Mutating a minibinder against calpastatin

The target is calpastatin, with the sequence: MKSHNLERYISAQKSVYQTALGELKSGKKQSHWMWYIFPQIQGLGYTEISKRYAIEDLEEAAEYLQHRMLGPRLILLSHVLLSLETNDAHKIFGSPDDLKLKSCMTLFSHVPGADPVFELVLKKFFNGLKDHITLKILNLQNQN

The starting minibinder, of 63 residues, is: DKELYKFAYNIYPDFADRPKPAYKYLILMGYSKKKARRVLSVIEKNSRKFRKRFKALEKAIKQ

All the structures and binding effects described here are computed by a model, not measured.

Which better describes the F7M mutant: a stronger predicted binder than the starting sequence, or a weaker one? Prediction: neither; it binds about equally well. Phe7, in the binder's first helix, rests against Ser95 and Pro96 in a target loop. Methionine keeps only the contact with Ser95, which suggests that the ring's contact with Pro96 is dispensable. The starting design remains the parent sequence, the best so far and the one we mutate next.

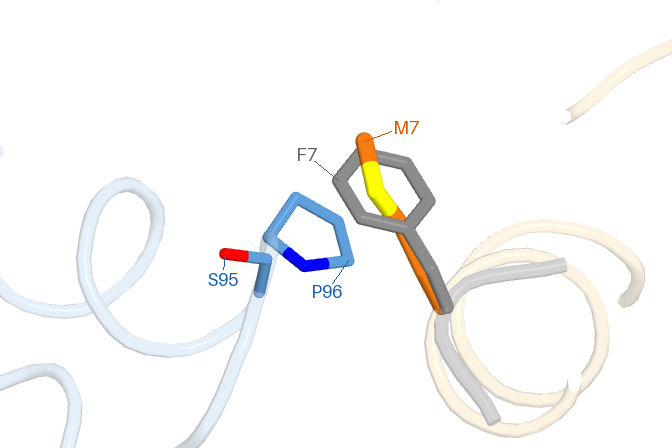
F7M, with the old side chain in gray, the new one in orange, and target Ser95 and Pro96 in blue. The close-ups each come from a single predicted structure, whose polar contacts are dashed; the discussion ignores those that don't recur across predictions.

Does S47A reduce the binder's predicted affinity for the target? Prediction: no, affinity seems steady. Neither serine nor alanine at this position in the binder's third helix makes a lasting contact with the target, so the hydroxyl probably has little to offer the interface. The parent sequence stays as it is.

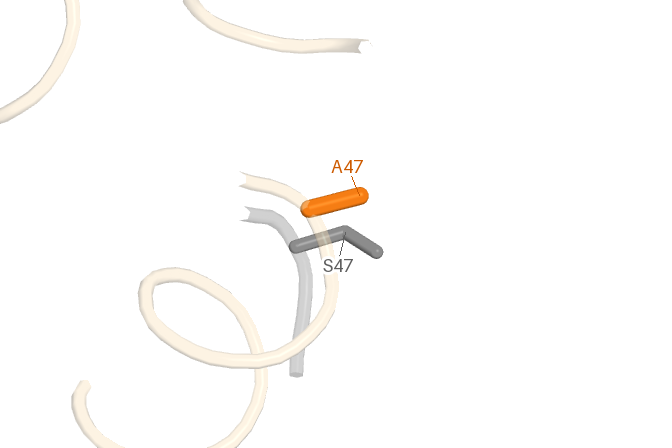
S47A, with no target residue near enough to be drawn.

If we make R18Q, do we lose predicted affinity? Prediction: no, we gain it. Arg18, in the loop after the binder's first helix, only grazes target Tyr46, whereas glutamine forms a hydrogen bond to that residue's backbone. The shorter, neutral side chain may fit more comfortably against this target loop. R18Q enters the parent sequence.

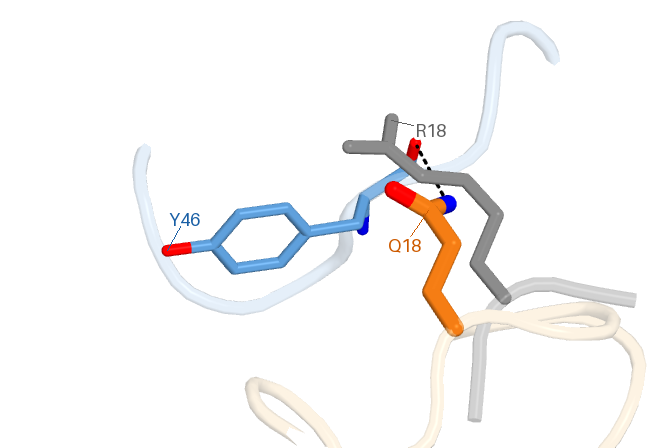
R18Q beside target Tyr46.

F15N: keep or toss, as far as modelled binding goes? Prediction: toss; binding worsens greatly. Phe15, in the binder's first helix, lies against target Tyr46. With asparagine there, the binder cannot be placed on the target with confidence, so we have no new contacts to read. A small polar amide is presumably a poor substitute for one aromatic ring meeting another.

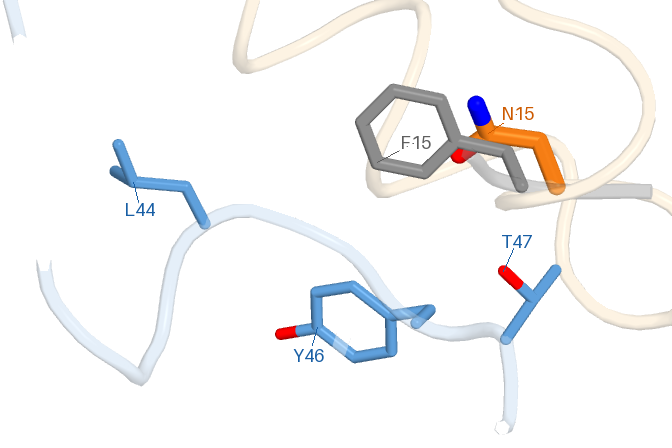
F15N laid onto the parent's pose, with target Leu44, Tyr46 and Thr47.

Is the A16G mutant expected to be a stronger binder than the parent sequence, or a weaker one? Prediction: neither; the two are roughly equivalent. Ala16, in the binder's loop, only brushes target Thr47, and glycine does the same. Removing the methyl group changes little at the interface, and the mutation is not adopted.

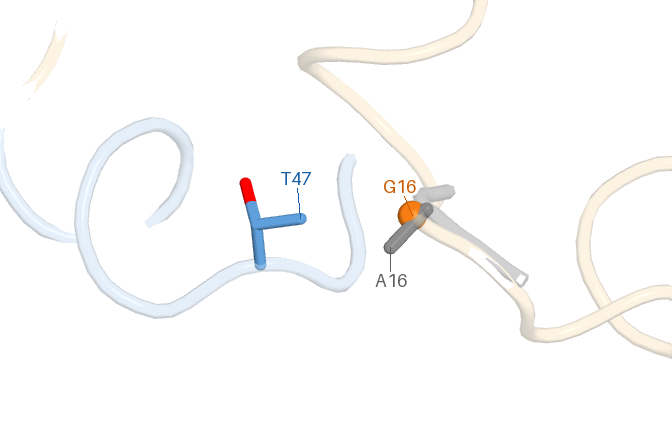
A16G beside target Thr47.

Does P13A lower the computed affinity? Prediction: no, affinity seems to increase. In the binder's first helix, proline and alanine both touch target Trp35 and make a backbone hydrogen bond to target Thr47. Elsewhere, binder Asn10 gains contact with target Pro96, while binder Asp14 stops packing against Trp35. The hydrogen bonds from binder Gln18 to target Tyr46 and from binder Leu28 to target His132 also disappear.

These mixed changes do not explain the gain, though removing proline's rigid ring may let the helix settle more favorably. P13A joins R18Q in the parent sequence.

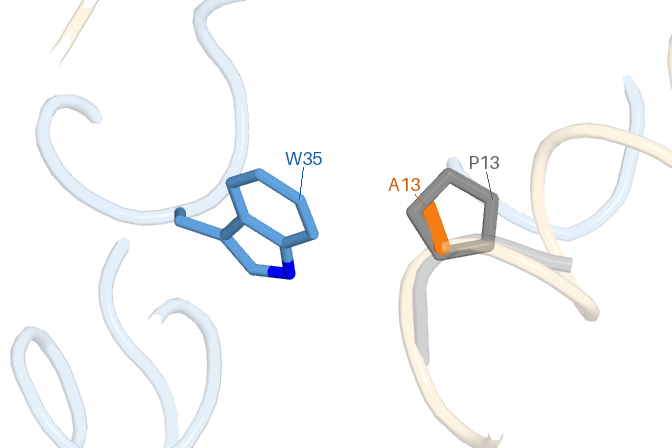
P13A beside target Trp35.

If we make F15T, do we expect to lose affinity? Prediction: yes, affinity falls sharply. Where binder Phe15 sits firmly on target Tyr46, threonine scarcely reaches Tyr46 or its neighbor Thr47. Binder Tyr25 picks up target Leu44, and binder Met29 trades target Ile133 for Pro96. These shifts apparently cannot make up for the broad face of the missing ring.

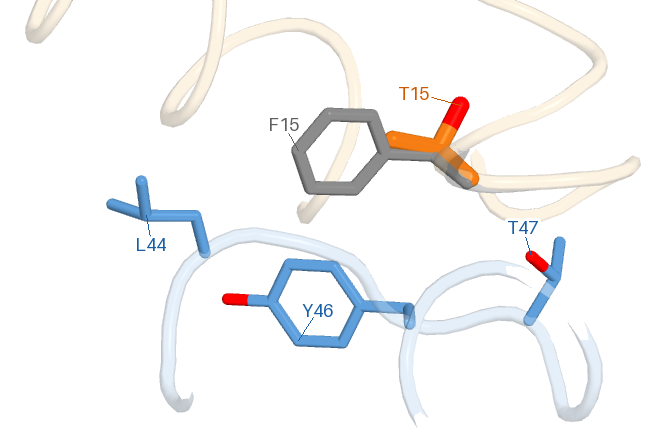
F15T with target Leu44, Tyr46 and Thr47.

Y12R: keep or toss, on predicted binding? Prediction: toss; binding becomes much weaker. Tyr12, in the binder's first helix, has only a glancing contact with target Thr47, yet the arginine mutant has no reliable placement on the target. So faint a contact does not account for this. The tyrosine may instead support the binder's own fold.

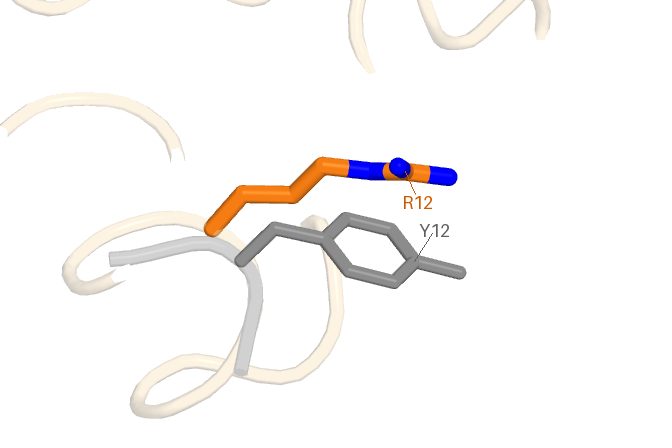
Y12R, with no target residue within drawing range.

Which better describes the I61L mutant: stronger than the parent sequence in modelled binding, or weaker? Prediction: weaker. Ile61, in the binder's third helix, nestles among target Trp35, Tyr36, Ile49 and Tyr53, of which leucine retains only Tyr36 and Ile49. Binder Leu57 also loses target His32, although binder Leu28 regains its backbone hydrogen bond to target His132. Since leucine and isoleucine are equal in size and both hydrophobic, the position of the branch probably decides the fit. Ile61 stays.

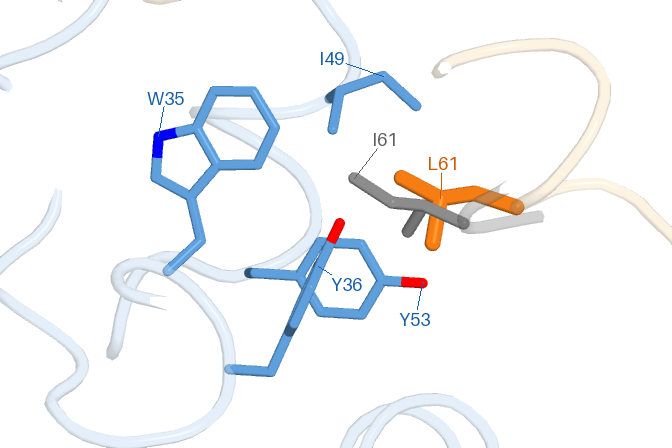
I61L among target Trp35, Tyr36, Ile49 and Tyr53.

Does A16G, made now on the parent sequence carrying P13A, reduce predicted affinity? Prediction: no, affinity appears to rise. Alanine and glycine again only skim target Thr47, so the contacts offer no explanation. The one difference from the earlier attempt is binder Ala13, and glycine's backbone freedom may become useful once the nearby proline is gone. A mutation that makes no difference in one background can matter in another. A16G is carried forward with P13A and R18Q.

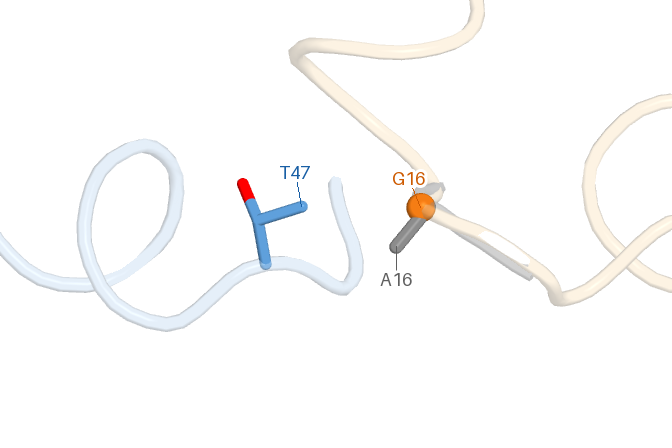
A16G in the binder carrying P13A, beside target Thr47.

If we make Q18F, does the modelled affinity suffer? Prediction: yes, it drops steeply. In the current parent sequence, binder Gln18 leans on target Tyr46, and phenylalanine does so too. Binder Phe15 gains target Leu44, while binder Tyr9 loses target His32. These small changes hardly explain so large a loss, but a bulky, nonpolar ring may suit this binder loop less well than a flexible amide.

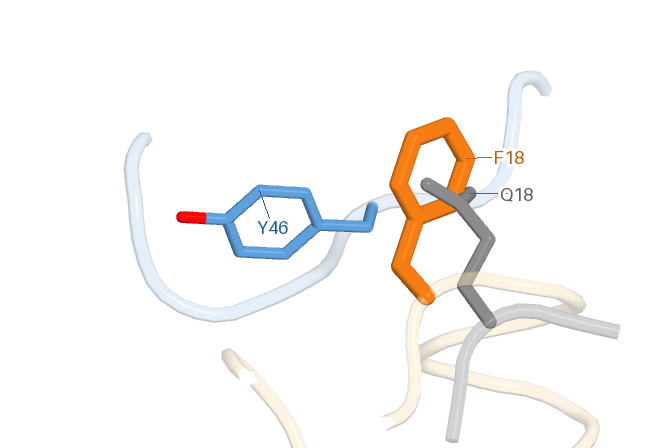
Q18F beside target Tyr46.

Y12H: keep or toss, judging by computed binding? Prediction: toss; binding is far poorer. Histidine, like binder Tyr12, makes only marginal contact with target Thr47. The losses appear in the binder's third helix, where Glu58 parts from target Ile49 and Ile61 from target Trp35. Such distant effects suggest that Tyr12 helps hold the helices in position, and that a smaller, more polar ring cannot do the same.

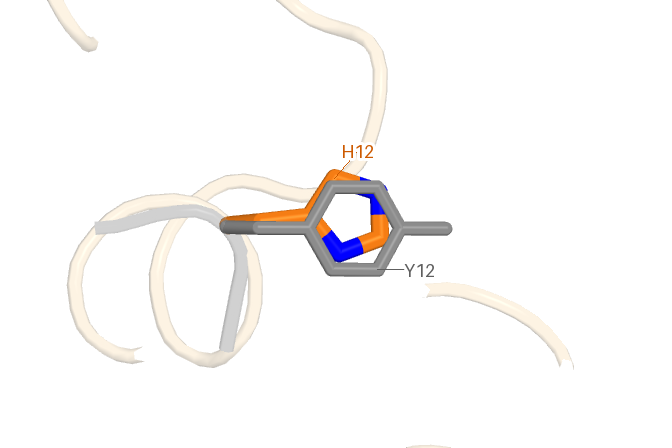
Y12H, with no target residue close enough to show.

Should we expect the F15Y mutant to bind more strongly than the parent sequence, or more weakly? Prediction: much more weakly. Tyrosine preserves the packing against target Tyr46 and even adds a hydrogen bond to the backbone of target Leu44, while binder Tyr9 loses target His32. The contacts alone leave the size of the drop unexplained. Perhaps the hydroxyl is costly to strip of water, or crowds the site. Taken with asparagine and threonine, this suggests that position 15 needs a side chain both large and nonpolar.

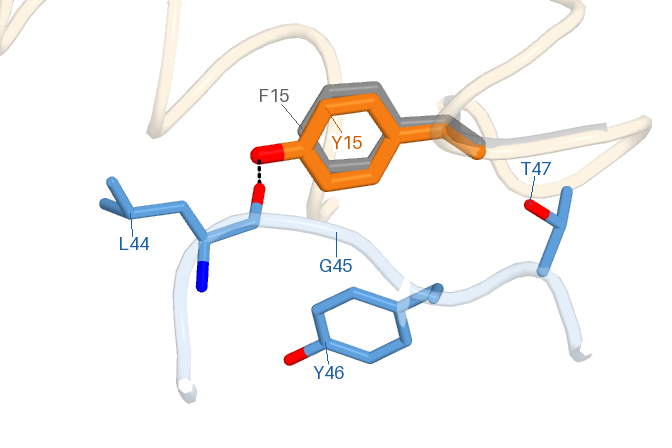
F15Y with target Leu44, Gly45, Tyr46 and Thr47.

Does Y12N reduce the binder's expected affinity? Prediction: yes, affinity seems to decrease greatly. Asparagine still grazes target Thr47, but the binder's third helix again loses contacts: Phe54 leaves target Thr47, and Leu57 and Ile61 leave target Trp35, with Ile61 picking up the target's Ala12. Arginine, histidine and asparagine all fare badly here, consistent with a structural role for the tyrosine's large ring.

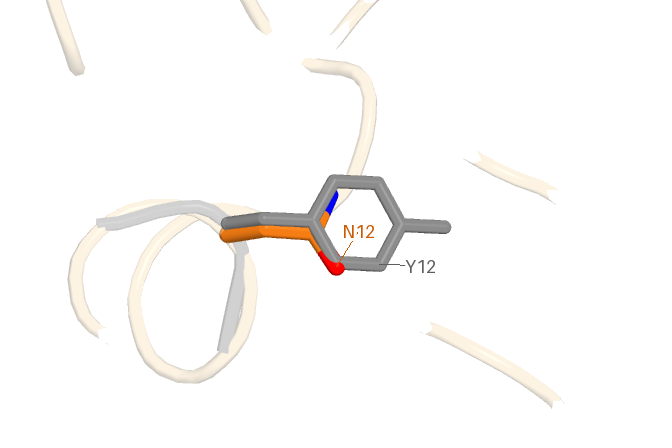
Y12N, with no target residue near enough to appear.

If we make M29E, do we lose computed affinity? Prediction: yes, a great deal. Met29, in the binder's second helix, lies against target Leu99 and Ile133. Glutamate holds no stable contact with the target, and the binder adopts a different pose. A carboxylate would give up water and find no partner among these hydrocarbon side chains, which is the likely cause.

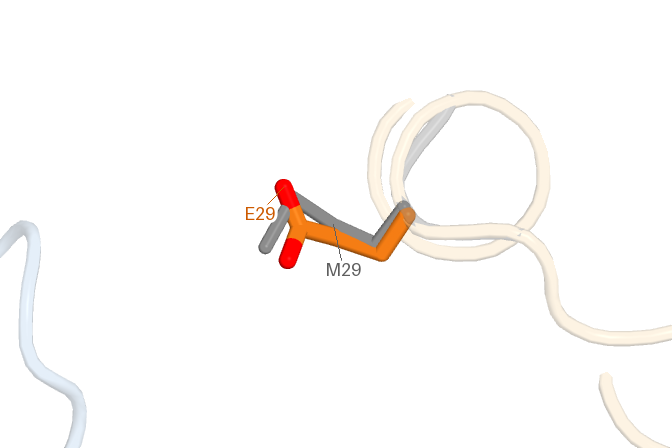
M29E, with the old binder laid onto the new pose and no target residue close enough to be drawn.

D14T: keep or toss, in terms of predicted binding? Prediction: toss; binding deteriorates severely. Asp14, in the binder's first helix, forms a hydrogen bond to target Trp35 and a salt bridge with target Lys100, while its backbone hydrogen-bonds to the backbone of target Tyr46 and Thr47. The threonine mutant yields no trustworthy pose. Threonine has no charge to offer the lysine, and its branching may also disturb the backbone pairing.

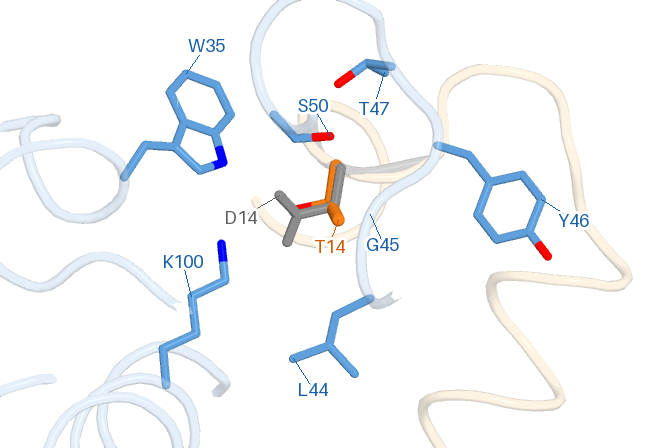
D14T laid onto the parent's pose, with target residues including Trp35, Tyr46, Thr47 and Lys100.

Which better describes the F54W mutant: a stronger predicted binder than the parent sequence, or a weaker one? Prediction: a far weaker one. Phe54, in the binder's third helix, fits against target Trp35, Thr47 and Ile49. Tryptophan keeps only Ile49, and binder Ile61 also loses Trp35. The larger ring probably cannot occupy the same space, so extra hydrophobic bulk ends up giving less contact.

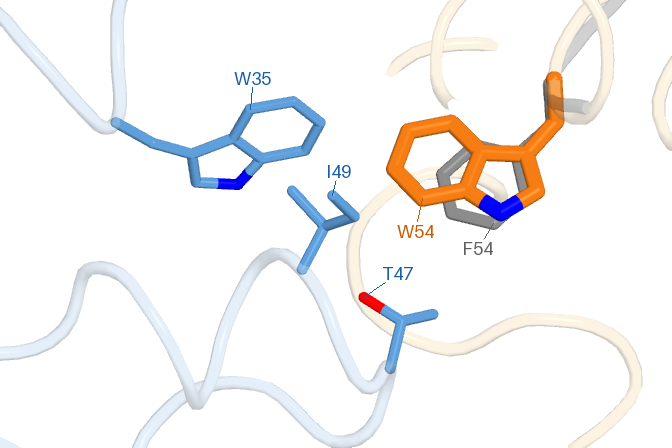
F54W with target Trp35, Thr47 and Ile49.

The best design overall carries P13A, A16G and R18Q. It is predicted to bind far better than the starting design, and its interface is modelled with confidence. Its sequence is: DKELYKFAYNIYADFGDQPKPAYKYLILMGYSKKKARRVLSVIEKNSRKFRKRFKALEKAIKQ

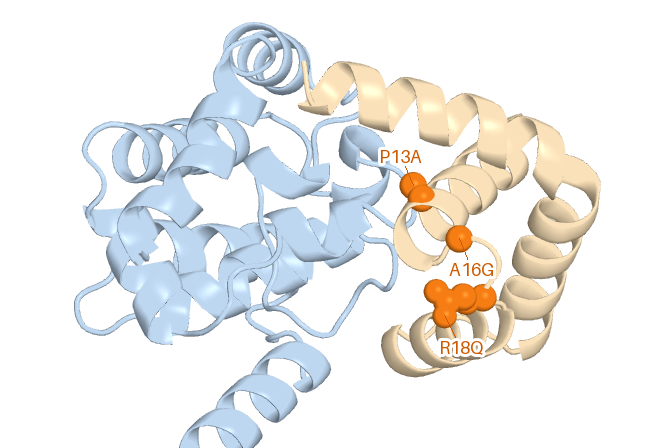
The whole final complex, with the target in pale blue, the binder in pale orange, and the side chains that differ from the start as orange spheres.

What, then, does this target want from a binder? The predictions favor a close fit around target Trp35 and the loop bearing Tyr46 and Thr47. The binder meets these with Asp14, which combines hydrogen bonds with a salt bridge to target Lys100, and with Phe15, whose plain aromatic ring lies on Tyr46. Nearby, the predictions prefer alanine to proline at binder position 13, glycine at 16 once that alanine is present, and glutamine to arginine or phenylalanine at 18. They also favor keeping binder Tyr12, probably as structural support, although it hardly meets the target.

Beyond that center, the predictions favor hydrophobic side chains of particular shapes. Binder Phe54 and Ile61 cover the patch around target Trp35 and Ile49, and binder Met29 covers target Leu99 and Ile133. Binder positions 7 and 47 tolerate the substitutions tried.

The predictions argue against replacing the aspartate at 14, shrinking the side chain or adding a hydroxyl at 15, giving up the tyrosine at 12, and putting a negative charge at 29. Even conservative exchanges, such as tryptophan at 54 or leucine at 61, weaken predicted binding, so on this surface shape appears to matter alongside chemical class.